# Mutating an antibody against an AraC family ligand binding domain

A surface that mixes greasy and charged groups poses a double problem: a binder must cover the former without burying the latter unpaired. The target here, an AraC family ligand binding domain-containing protein from Streptomyces scopuliridis, presented aromatic strand residues beside arginines and acidic loops.

Target sequence: MQDESSVNYADPDIWLTLAAAASAHPPRVTPFASWVQCESGWAWRRRLPDFDLWAVTSGNGVARLAGKSIRVLAGTVLMLRPGDEVDIDQDENDRLHVGYCHYDYRNRPAARLLAPRVVSLTERRA

Starting antibody Fv: VH: EVQLQQSGAELVRAGSSVKMSCKASGYSFTNSIINWVKQRPGQGLEWIGYIFPYNGDTKYNEKFKGKTTLTVDKSSSTAYMQLRSLTSEDSAVYFCARAHPMDSPGEMDYWGQGTTLTVSS VL: DISMTQGTSSLSARLGDRVTISCRASQDIRDYLNWYQQKPDGTVSLLIYYADTLESGVPSRFSGSGSGTDYSLTISTLEQEDIATYFCQQVYDEPWTFGGGTKLEIK

Co-folded model of the target and the binder:
């Protein structure tokens, strides 16, 4: 079974496979989802127990995931997974506004059936 | 440092109401859920409900709907729990506890010291 | 409601002993299980979440294990400060429910 490092998310057929898997085995959404402005001094340091869709609607910050630093800004979506070590700080001069929704599966999908950890909604087709 | 400072012990008569407080400091108050938990003497813990200070949204254990009202005052970083129509069954220690930031509401990483409520007939 | 059973309400051990506290759920809770410590003065702290993940600042002598319906908290080398009551909690489905607690005492 392929691991995530071999998945080519630029291939449109991968996205059809992901959609089919999600339709066949839909996740369970936890009873709490929210949208918030992060207060001054906010930071988030956590080993996640579940999946989390974490989306930036405005502001700036830096997320450190799996040894990589990722700038987060409007249109950035993090598709976080169980066991991810999340380390996010915001720009105190341009604080983050985020929406988040935790979810899980009856049977957790193989990594190759998961969305990429970082998705940018502001990207254009090249 | 994260602290949840709860109001002092209460002695009240059956049939009345009581409102207890939980003052938060040392963290981003509106970004974390506040849970309330009941502990009767010699018994385990019962989850009462939570409130999200950012928007005031609440969720209650069905057992405590109608008994309990959760509110917040964002300007003072204080959460409140009101218990009404008190009976001897309401005598207990009541804790407030915050959820881990940005996380599911049930994981309670910091707890207040508890407020003892005694209901007399 | 998911019921949580801690089969032992009181447990005695000597300093330095390995201690294991058990917790059983009435259904599969998918590792959505926390462990809390309540000191004799009433102070409550989170020790472990998601069955086996130590909360920041918790001593490494504490560990969690288990899956499905059966979970355990282990103290590898009991210390005086570990005298407390230990509660498991499921956070799989609302209402969140706790075990009845296991009071740990020194022999």
């Amino acid at each position: 079974m392929q691991d995530e490092s071999s998945v080519n998310y630029a291939d449109p057929d991968i996205w059809l496979t992901l959609a089919a898997a999600a339709s066949a085995h839909p996740p369970r959404v936890t009873p709490f989802a929210s949208w918030v402005q992060c207060e001054s001094g906010w930071a988030w340091r956590r080993r996640l127990p579940d999946f989390d869709l974490w989306a930036v609607t405005s502001g700036n910050g830096v997320a450190r995931l799996a040894g990589k630093s990722i700038r987060v800004l409007a249109g950035t979506v993090l598709m976080l997974r169980p066991g991810d070590e999340v380390d996010i700080d915001q720009d105190e001069n341009d604080r983050l506004h985020v929406g988040y929704c935790h979810y899980d599966y009856r049977n957790r999908p193989a990594a190759r059936l998961l969305a990429p950890r970082v998705v940018s909604l502001t990207e254009r087709r090249a | 440092e994260v602290q949840l400072q709860q109001s002092g012990a209460e002695l009240v008569r059956a049939g009345s109401s009581v409102k207890m407080s939980c003052k938060a400091s040392g963290y981003s108050f509106t970004n974390s859920i506040i849970n309330w938990v009941k502990q009767r003497p010699g018994q385990g813990l019962e989850w009462i409900g939570y409130i999200f200070p950012y928007n005031g949204d609440t969720k209650y254990n069905e057992k405590f709907k109608g008994k309990t009202t959760l509110t917040v005052d964002k300007s003072s970083s204080t959460a409140y729990m009101q218990l009404r129509s008190l009976t001897s069954e309401d005598s207990a220690v009541y804790f407030c506890a915050r959820a881990h930031p940005m996380d599911s509401p049930g994981e309670m990483d910091y707890w207040g010291q508890g407020t003892t409520l005694t209901v007399s007939s | 409601d998911i019921s949580m059973t801690q089969g032992t309400s009181s447990l005695s051990a000597r300093l330095g002993d390995r201690v294991t506290i058990s917790c059983r759920a009435s259904q599969d809770i998918r590792d959505y299980l926390n462990w809390y410590q309540q000191k004799p003065d009433g102070t409550v702290s989170l020790l472990i979440y998601y069955a086996d993940t130590l909360e920041s600042g918790v001593p490494s002598r504490f560990s969690g294990s288990g899956s499905g319906t059966d979970y355990s908290l282990t103290i590898s080398t009991l210390e005086q400060e570990d005298i407390a009551t230990y509660f498991c909690q499921q956070v799989y489905d609302e209402p969140w429910t706790f075990g009845g607690g296991t009071k740990l005492e020194i022999k």

All structures and binding outcomes were computational estimates, and none was measured. Numbering runs sequentially along each chain, and residues without a VH or VL label belong to the target. Each mutant was built on and compared with the current lead, initially the starting antibody.

## VH tyrosine 54 to asparagine and methionine 102 to proline

VH Tyr54, in CDR-H2, lay against Trp35, Val36 and Gln37. VH Met102, in CDR-H3, touched Trp42, Trp44, Val98 and Tyr100, and its backbone hydrogen-bonded to His102. Predicted affinity was far lower, and the complex could not be modelled reliably. Lost nonpolar surface or proline's backbone constraints may have been responsible.

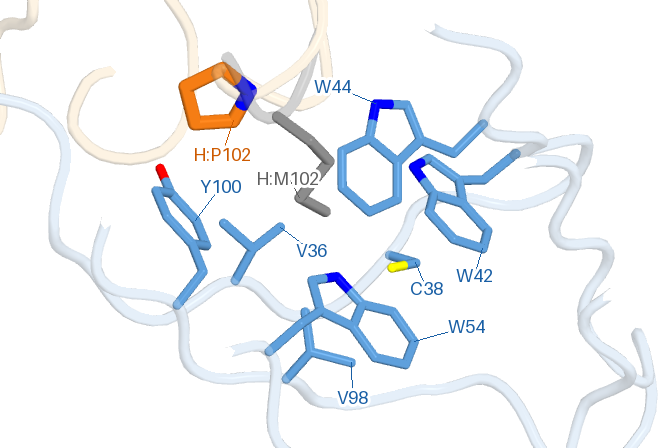
VH methionine 102 to proline near Trp42, Trp44 and Tyr100, with the old side chain gray, the new one orange and target residues blue. Each close-up shows one of several predicted models, with close polar atoms joined by dashes; the text counts only contacts that most of the models share.

## VH glutamate 107 to aspartate

VH Glu107, in CDR-H3, formed a salt bridge with Arg46. Shortening it was predicted to be harmless. Aspartate kept the bridge, suggesting that either acid could reach.

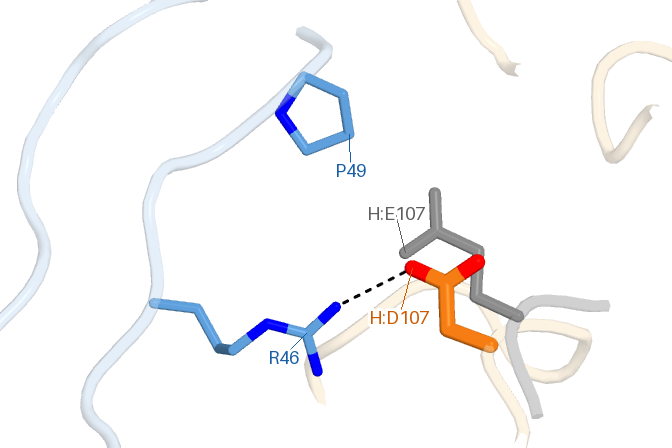
VH glutamate 107 to aspartate beside Arg46 and Pro49.

## VH tyrosine 50 to methionine and proline 101 to tryptophan

VH Tyr50 grazed Pro31 and Phe32, while the VH Pro101 backbone bonded to Trp44. Predicted affinity hardly moved. Methionine settled against Pro31 and Phe32, but tryptophan only brushed Trp42 and the backbone bond disappeared, so gains and losses may have cancelled.

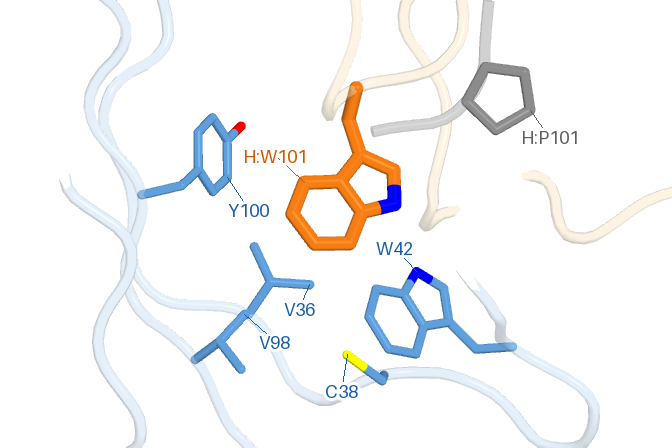
VH proline 101 to tryptophan near Trp42 and Tyr100, with the old binder overlaid on the new pose.

## VL tyrosine 92 to phenylalanine

VL Tyr92, in CDR-L3, met Arg28 through packing and a backbone hydrogen bond. Removing its hydroxyl was predicted to be harmless. Phenylalanine held no lasting contact, implying that this attachment was dispensable.

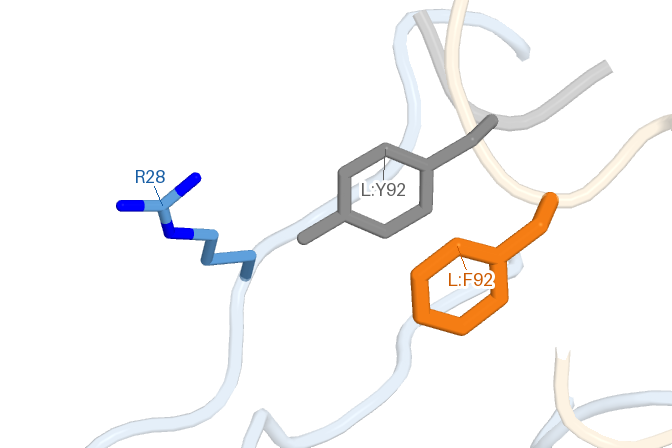
VL tyrosine 92 to phenylalanine near Arg28.

## VH aspartate 103 to threonine and glycine 106 to arginine

Within CDR-H3, VH Asp103 paired with Arg46, whereas VH Gly106 had no stable partner. Together the mutations were predicted to be helpful, and this mutant became the current lead.

Threonine packed against Trp44 and Arg46. Arginine hydrogen-bonded to Thr30, lay against Pro31 and formed a salt bridge with Asp50. These gains apparently outweighed the lost VH Asp103 bridge and VL bonds to Arg28, although this comparison could not apportion the credit.

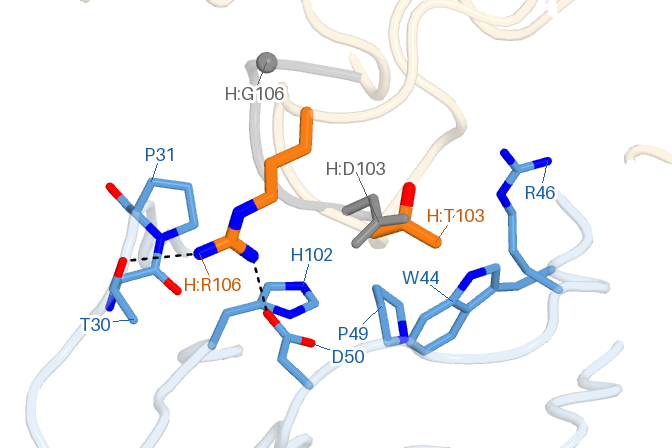
VH aspartate 103 to threonine and glycine 106 to arginine among Thr30, Trp44, Arg46 and Asp50.

## VH threonine 103 to isoleucine and arginine 106 to glycine

VH Thr103 rested on Trp44 and Arg46, and VH Arg106 engaged Thr30, Pro31 and Asp50. Replacing both was predicted to be very harmful. Isoleucine kept the packing and added Pro49, but glycine contacted nothing steadily. The missing arginine was a plausible cause, though isoleucine was never tested alone.

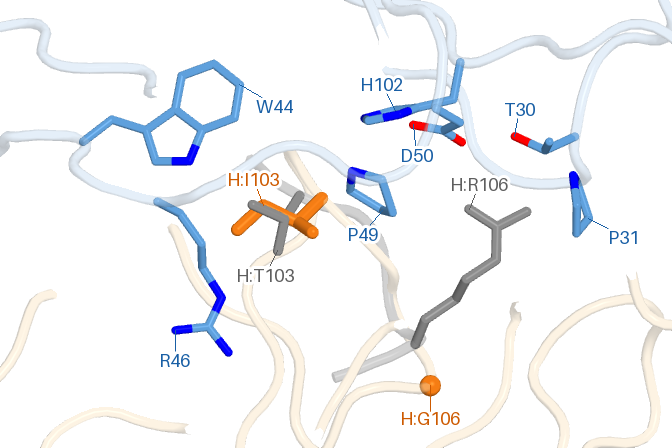
VH threonine 103 to isoleucine and arginine 106 to glycine near Thr30, Trp44, Arg46 and Asp50.

## VH arginine 106 to leucine and VL arginine 30 to tyrosine

VH Arg106 linked Thr30 and Asp50. VL Arg30, in CDR-L1, bonded to the backbone of target Tyr105 and Arg106, close to the like-charged Arg108. This mutant had lower predicted affinity. Tyrosine packed against target Arg106, while leucine found no partner. Any relief of repulsion apparently failed to repay the lost polar bonds.

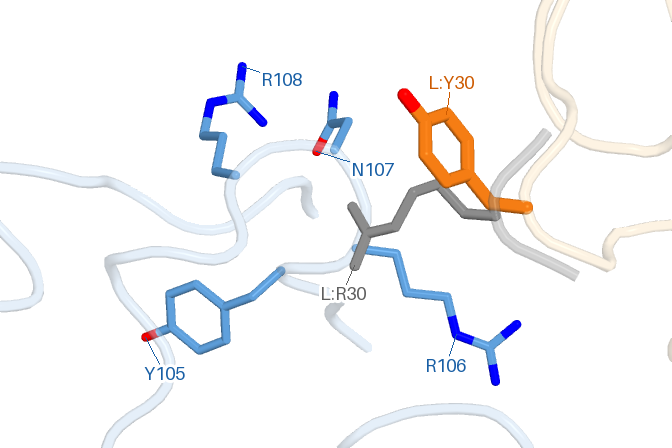
VL arginine 30 to tyrosine beside target Tyr105, Arg106 and Arg108.

## VH methionine 102 to histidine and glutamate 107 to tyrosine

VH Met102 nestled among Val36, Trp42, Trp44, Val98 and Tyr100; VH Glu107 now only skirted Arg46 and Pro49. The pair was predicted to be harmful. Histidine bonded to Trp54 but lost Val98, tyrosine leaned on Pro49, and VH Arg106 left Thr30. A polar ring may have suited the greasy pocket poorly, but either mutation could have contributed.

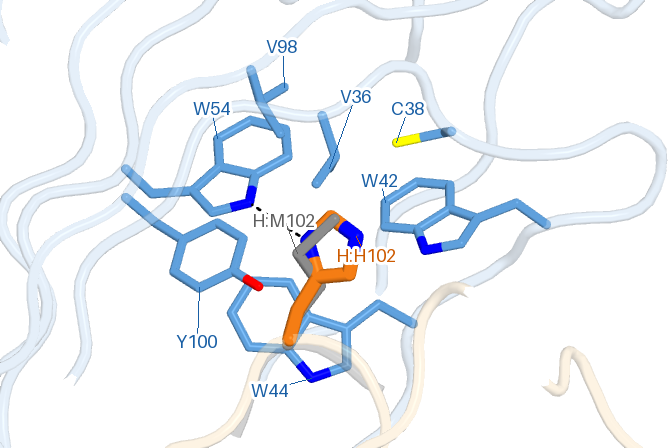
VH methionine 102 to histidine among Trp42, Trp44, Trp54 and Val98.

## VH asparagine 55 to aspartate

VH Asn55, in CDR-H2, scarcely reached Ser34. Adding a negative charge left predicted affinity essentially unchanged. Aspartate stayed equally peripheral, which probably explained the tolerance.

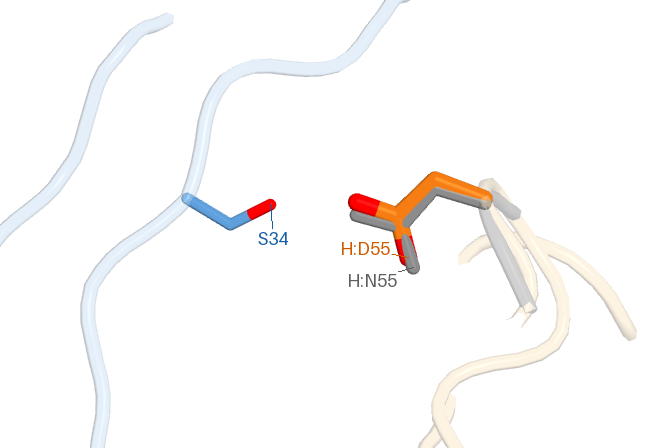
VH asparagine 55 to aspartate near Ser34.

## VH arginine 106 to threonine

Here the side chain spanning Thr30, Pro31 and Asp50 was changed alone. Predicted affinity fell sharply. Threonine retained none of those contacts, presumably being too short and uncharged, and VH Phe52 and VH Tyr54 slipped off Val36.

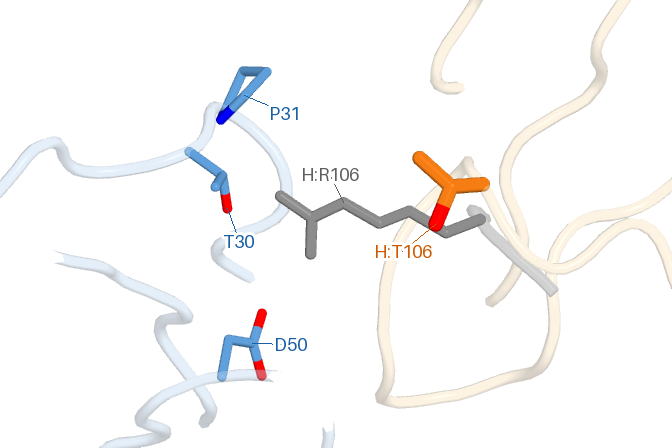
VH arginine 106 to threonine near Thr30, Pro31 and Asp50.

## VH arginine 106 to threonine and VL threonine 53 to serine

The same VH mutation was combined with one in CDR-L2, where VL Thr53 touched and hydrogen-bonded to Arg47. The combination was predicted to be harmless. VH Thr106 again lacked partners and serine barely reached Arg47, while VL Tyr92 gained contacts with Arg28 and target Arg106. These shifts did not clearly explain the recovery, but the cost of losing arginine evidently depended on context.

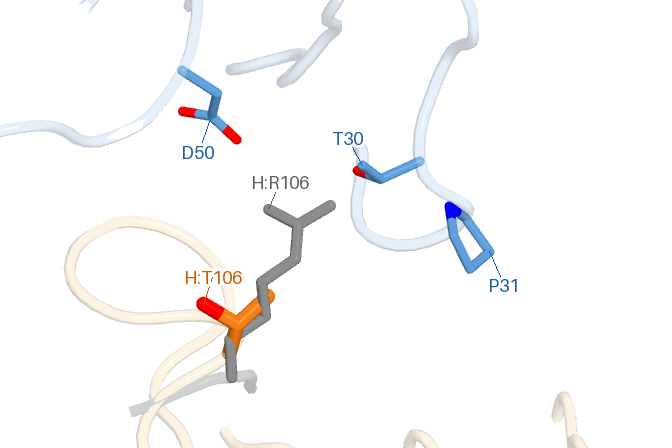
VH arginine 106 to threonine in the double mutant, near Thr30, Pro31 and Asp50.

## VH threonine 103 to serine

VH Thr103 packed against Trp44 and Arg46. Deleting its methyl group was predicted to be harmful. Serine merely skimmed both residues, suggesting that the methyl supplied useful packing.

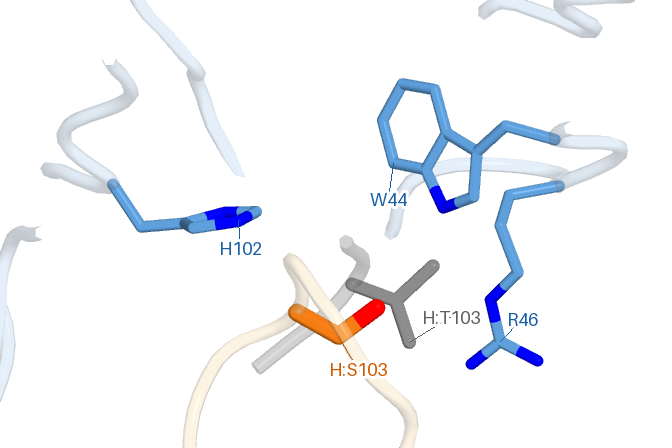
VH threonine 103 to serine beside Trp44, Arg46 and His102.

## VH serine 104 to leucine

VH Ser104, in CDR-H3, sat against Pro31 and His102. With leucine, predicted affinity was lower. The larger side chain made only glancing contacts and VH Arg106 lost its bonds to Thr30, as though the bulk had displaced the loop.

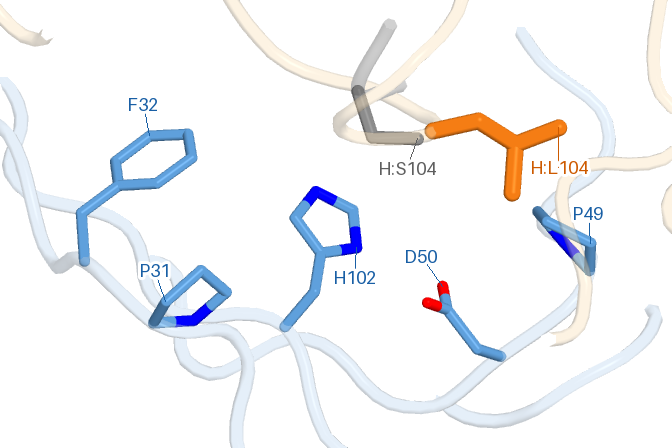
VH serine 104 to leucine near Pro31, Asp50 and His102.

## VH phenylalanine 52 to methionine

VH Phe52, in CDR-H2, covered Phe32 and Val36. Exchanging its ring for a flexible chain was predicted to be harmless. Methionine only grazed Pro31, but new contacts elsewhere, including a VH Thr103 backbone bond to Trp44, may have compensated.

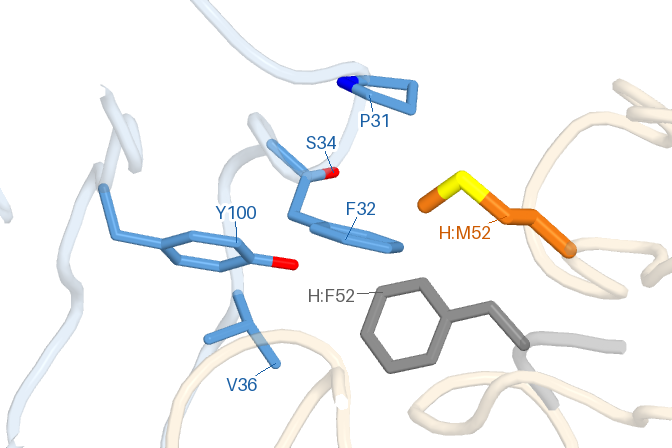
VH phenylalanine 52 to methionine near Pro31, Phe32 and Val36.

## VH tyrosine 54 to phenylalanine and histidine 100 to glycine

VH Tyr54 touched Val36 and bonded to the Gln37 backbone, while VH His100 lay against Arg46. The double mutant had lower predicted affinity. Phenylalanine barely met Trp35, glycine had no partner, and VH Thr103 left Trp44. Either the missing hydroxyl or a more flexible CDR-H3 could have been responsible.

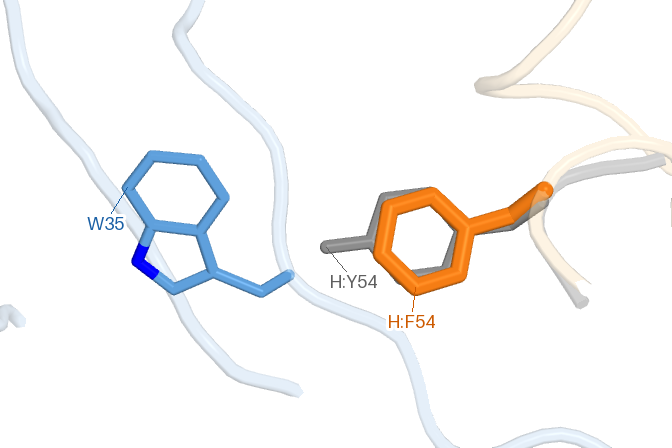
VH tyrosine 54 to phenylalanine near Trp35, with the old binder overlaid on the new pose.

## VH phenylalanine 52 to tryptophan

The ring over Phe32 and Val36 was enlarged. This mutation was predicted to be helpful and was carried into the current lead. Tryptophan packed against Phe32 and Ser34, VH Asn31 bonded to Glu39, and the VH Thr103 backbone bonded to Trp44. That last bond had also appeared with methionine, so the advantage more likely came from the broad indole covering the strand surface.

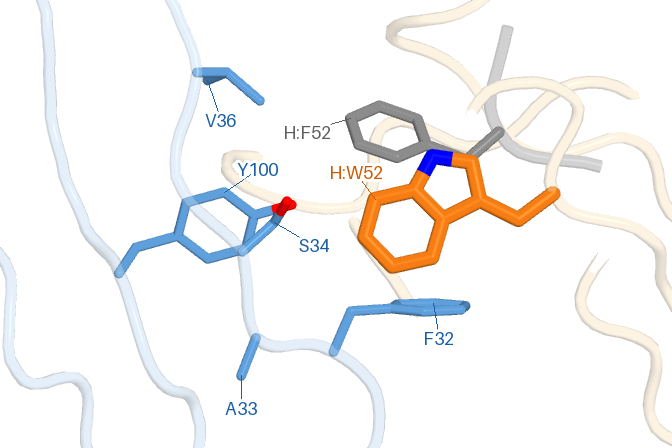
VH phenylalanine 52 to tryptophan near Phe32, Ser34 and Val36.

## VL threonine 53 to isoleucine

In the current lead, VL Thr53 only brushed Arg47. Isoleucine was predicted to be harmful. It packed against Arg47, but VL Tyr50 lost its hold on Arg47 and Leu48, suggesting that the added bulk displaced a more useful neighbour.

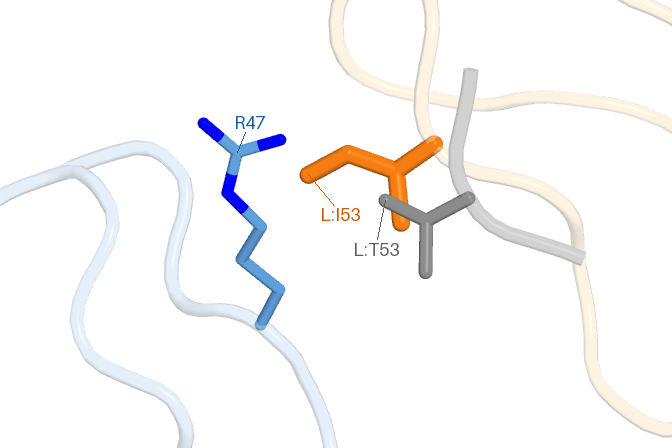
VL threonine 53 to isoleucine beside Arg47.

## What the predictions favored

The best design carried three VH mutations: phenylalanine 52 to tryptophan, aspartate 103 to threonine and glycine 106 to arginine. Its predicted affinity was far higher than the starting antibody's, and its interface was modelled confidently.

Final sequence: VH: EVQLQQSGAELVRAGSSVKMSCKASGYSFTNSIINWVKQRPGQGLEWIGYIWPYNGDTKYNEKFKGKTTLTVDKSSSTAYMQLRSLTSEDSAVYFCARAHPMTSPREMDYWGQGTTLTVSS VL: DISMTQGTSSLSARLGDRVTISCRASQDIRDYLNWYQQKPDGTVSLLIYYADTLESGVPSRFSGSGSGTDYSLTISTLEQEDIATYFCQQVYDEPWTFGGGTKLEIK

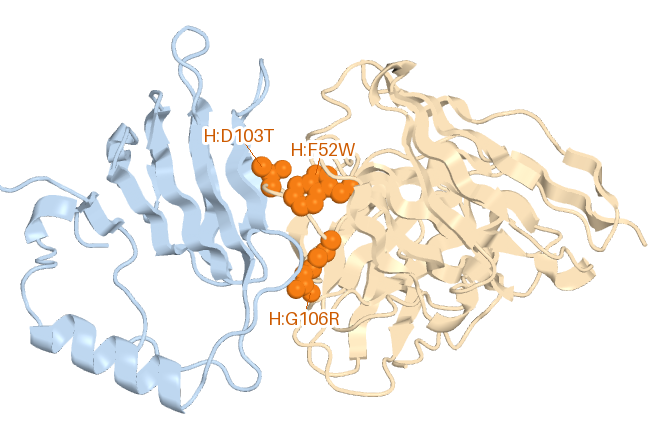
The final complex, with the target pale blue, the binder pale orange and mutated side chains as orange spheres.

The predictions favored nonpolar packing on the strands: tryptophan at VH 52 over Phe32, threonine at VH 103 against Trp44, and the retained methionine at VH 102 among Trp42, Trp54, Val98 and Tyr100. Around this core, the modelled interface paired charges, with VH Arg106 meeting Asp50, VH Glu107 and VL Glu55 meeting Arg46, and VL Asp52 meeting Arg47.

The predictions argued against trimming VH 103 to serine, placing bulky aliphatic groups at VH 104 or VL 53, and, in most contexts tried, removing the arginine at VH 106. Changes at VH 54 and VH 102 also fared poorly, although they were tested only alongside other mutations.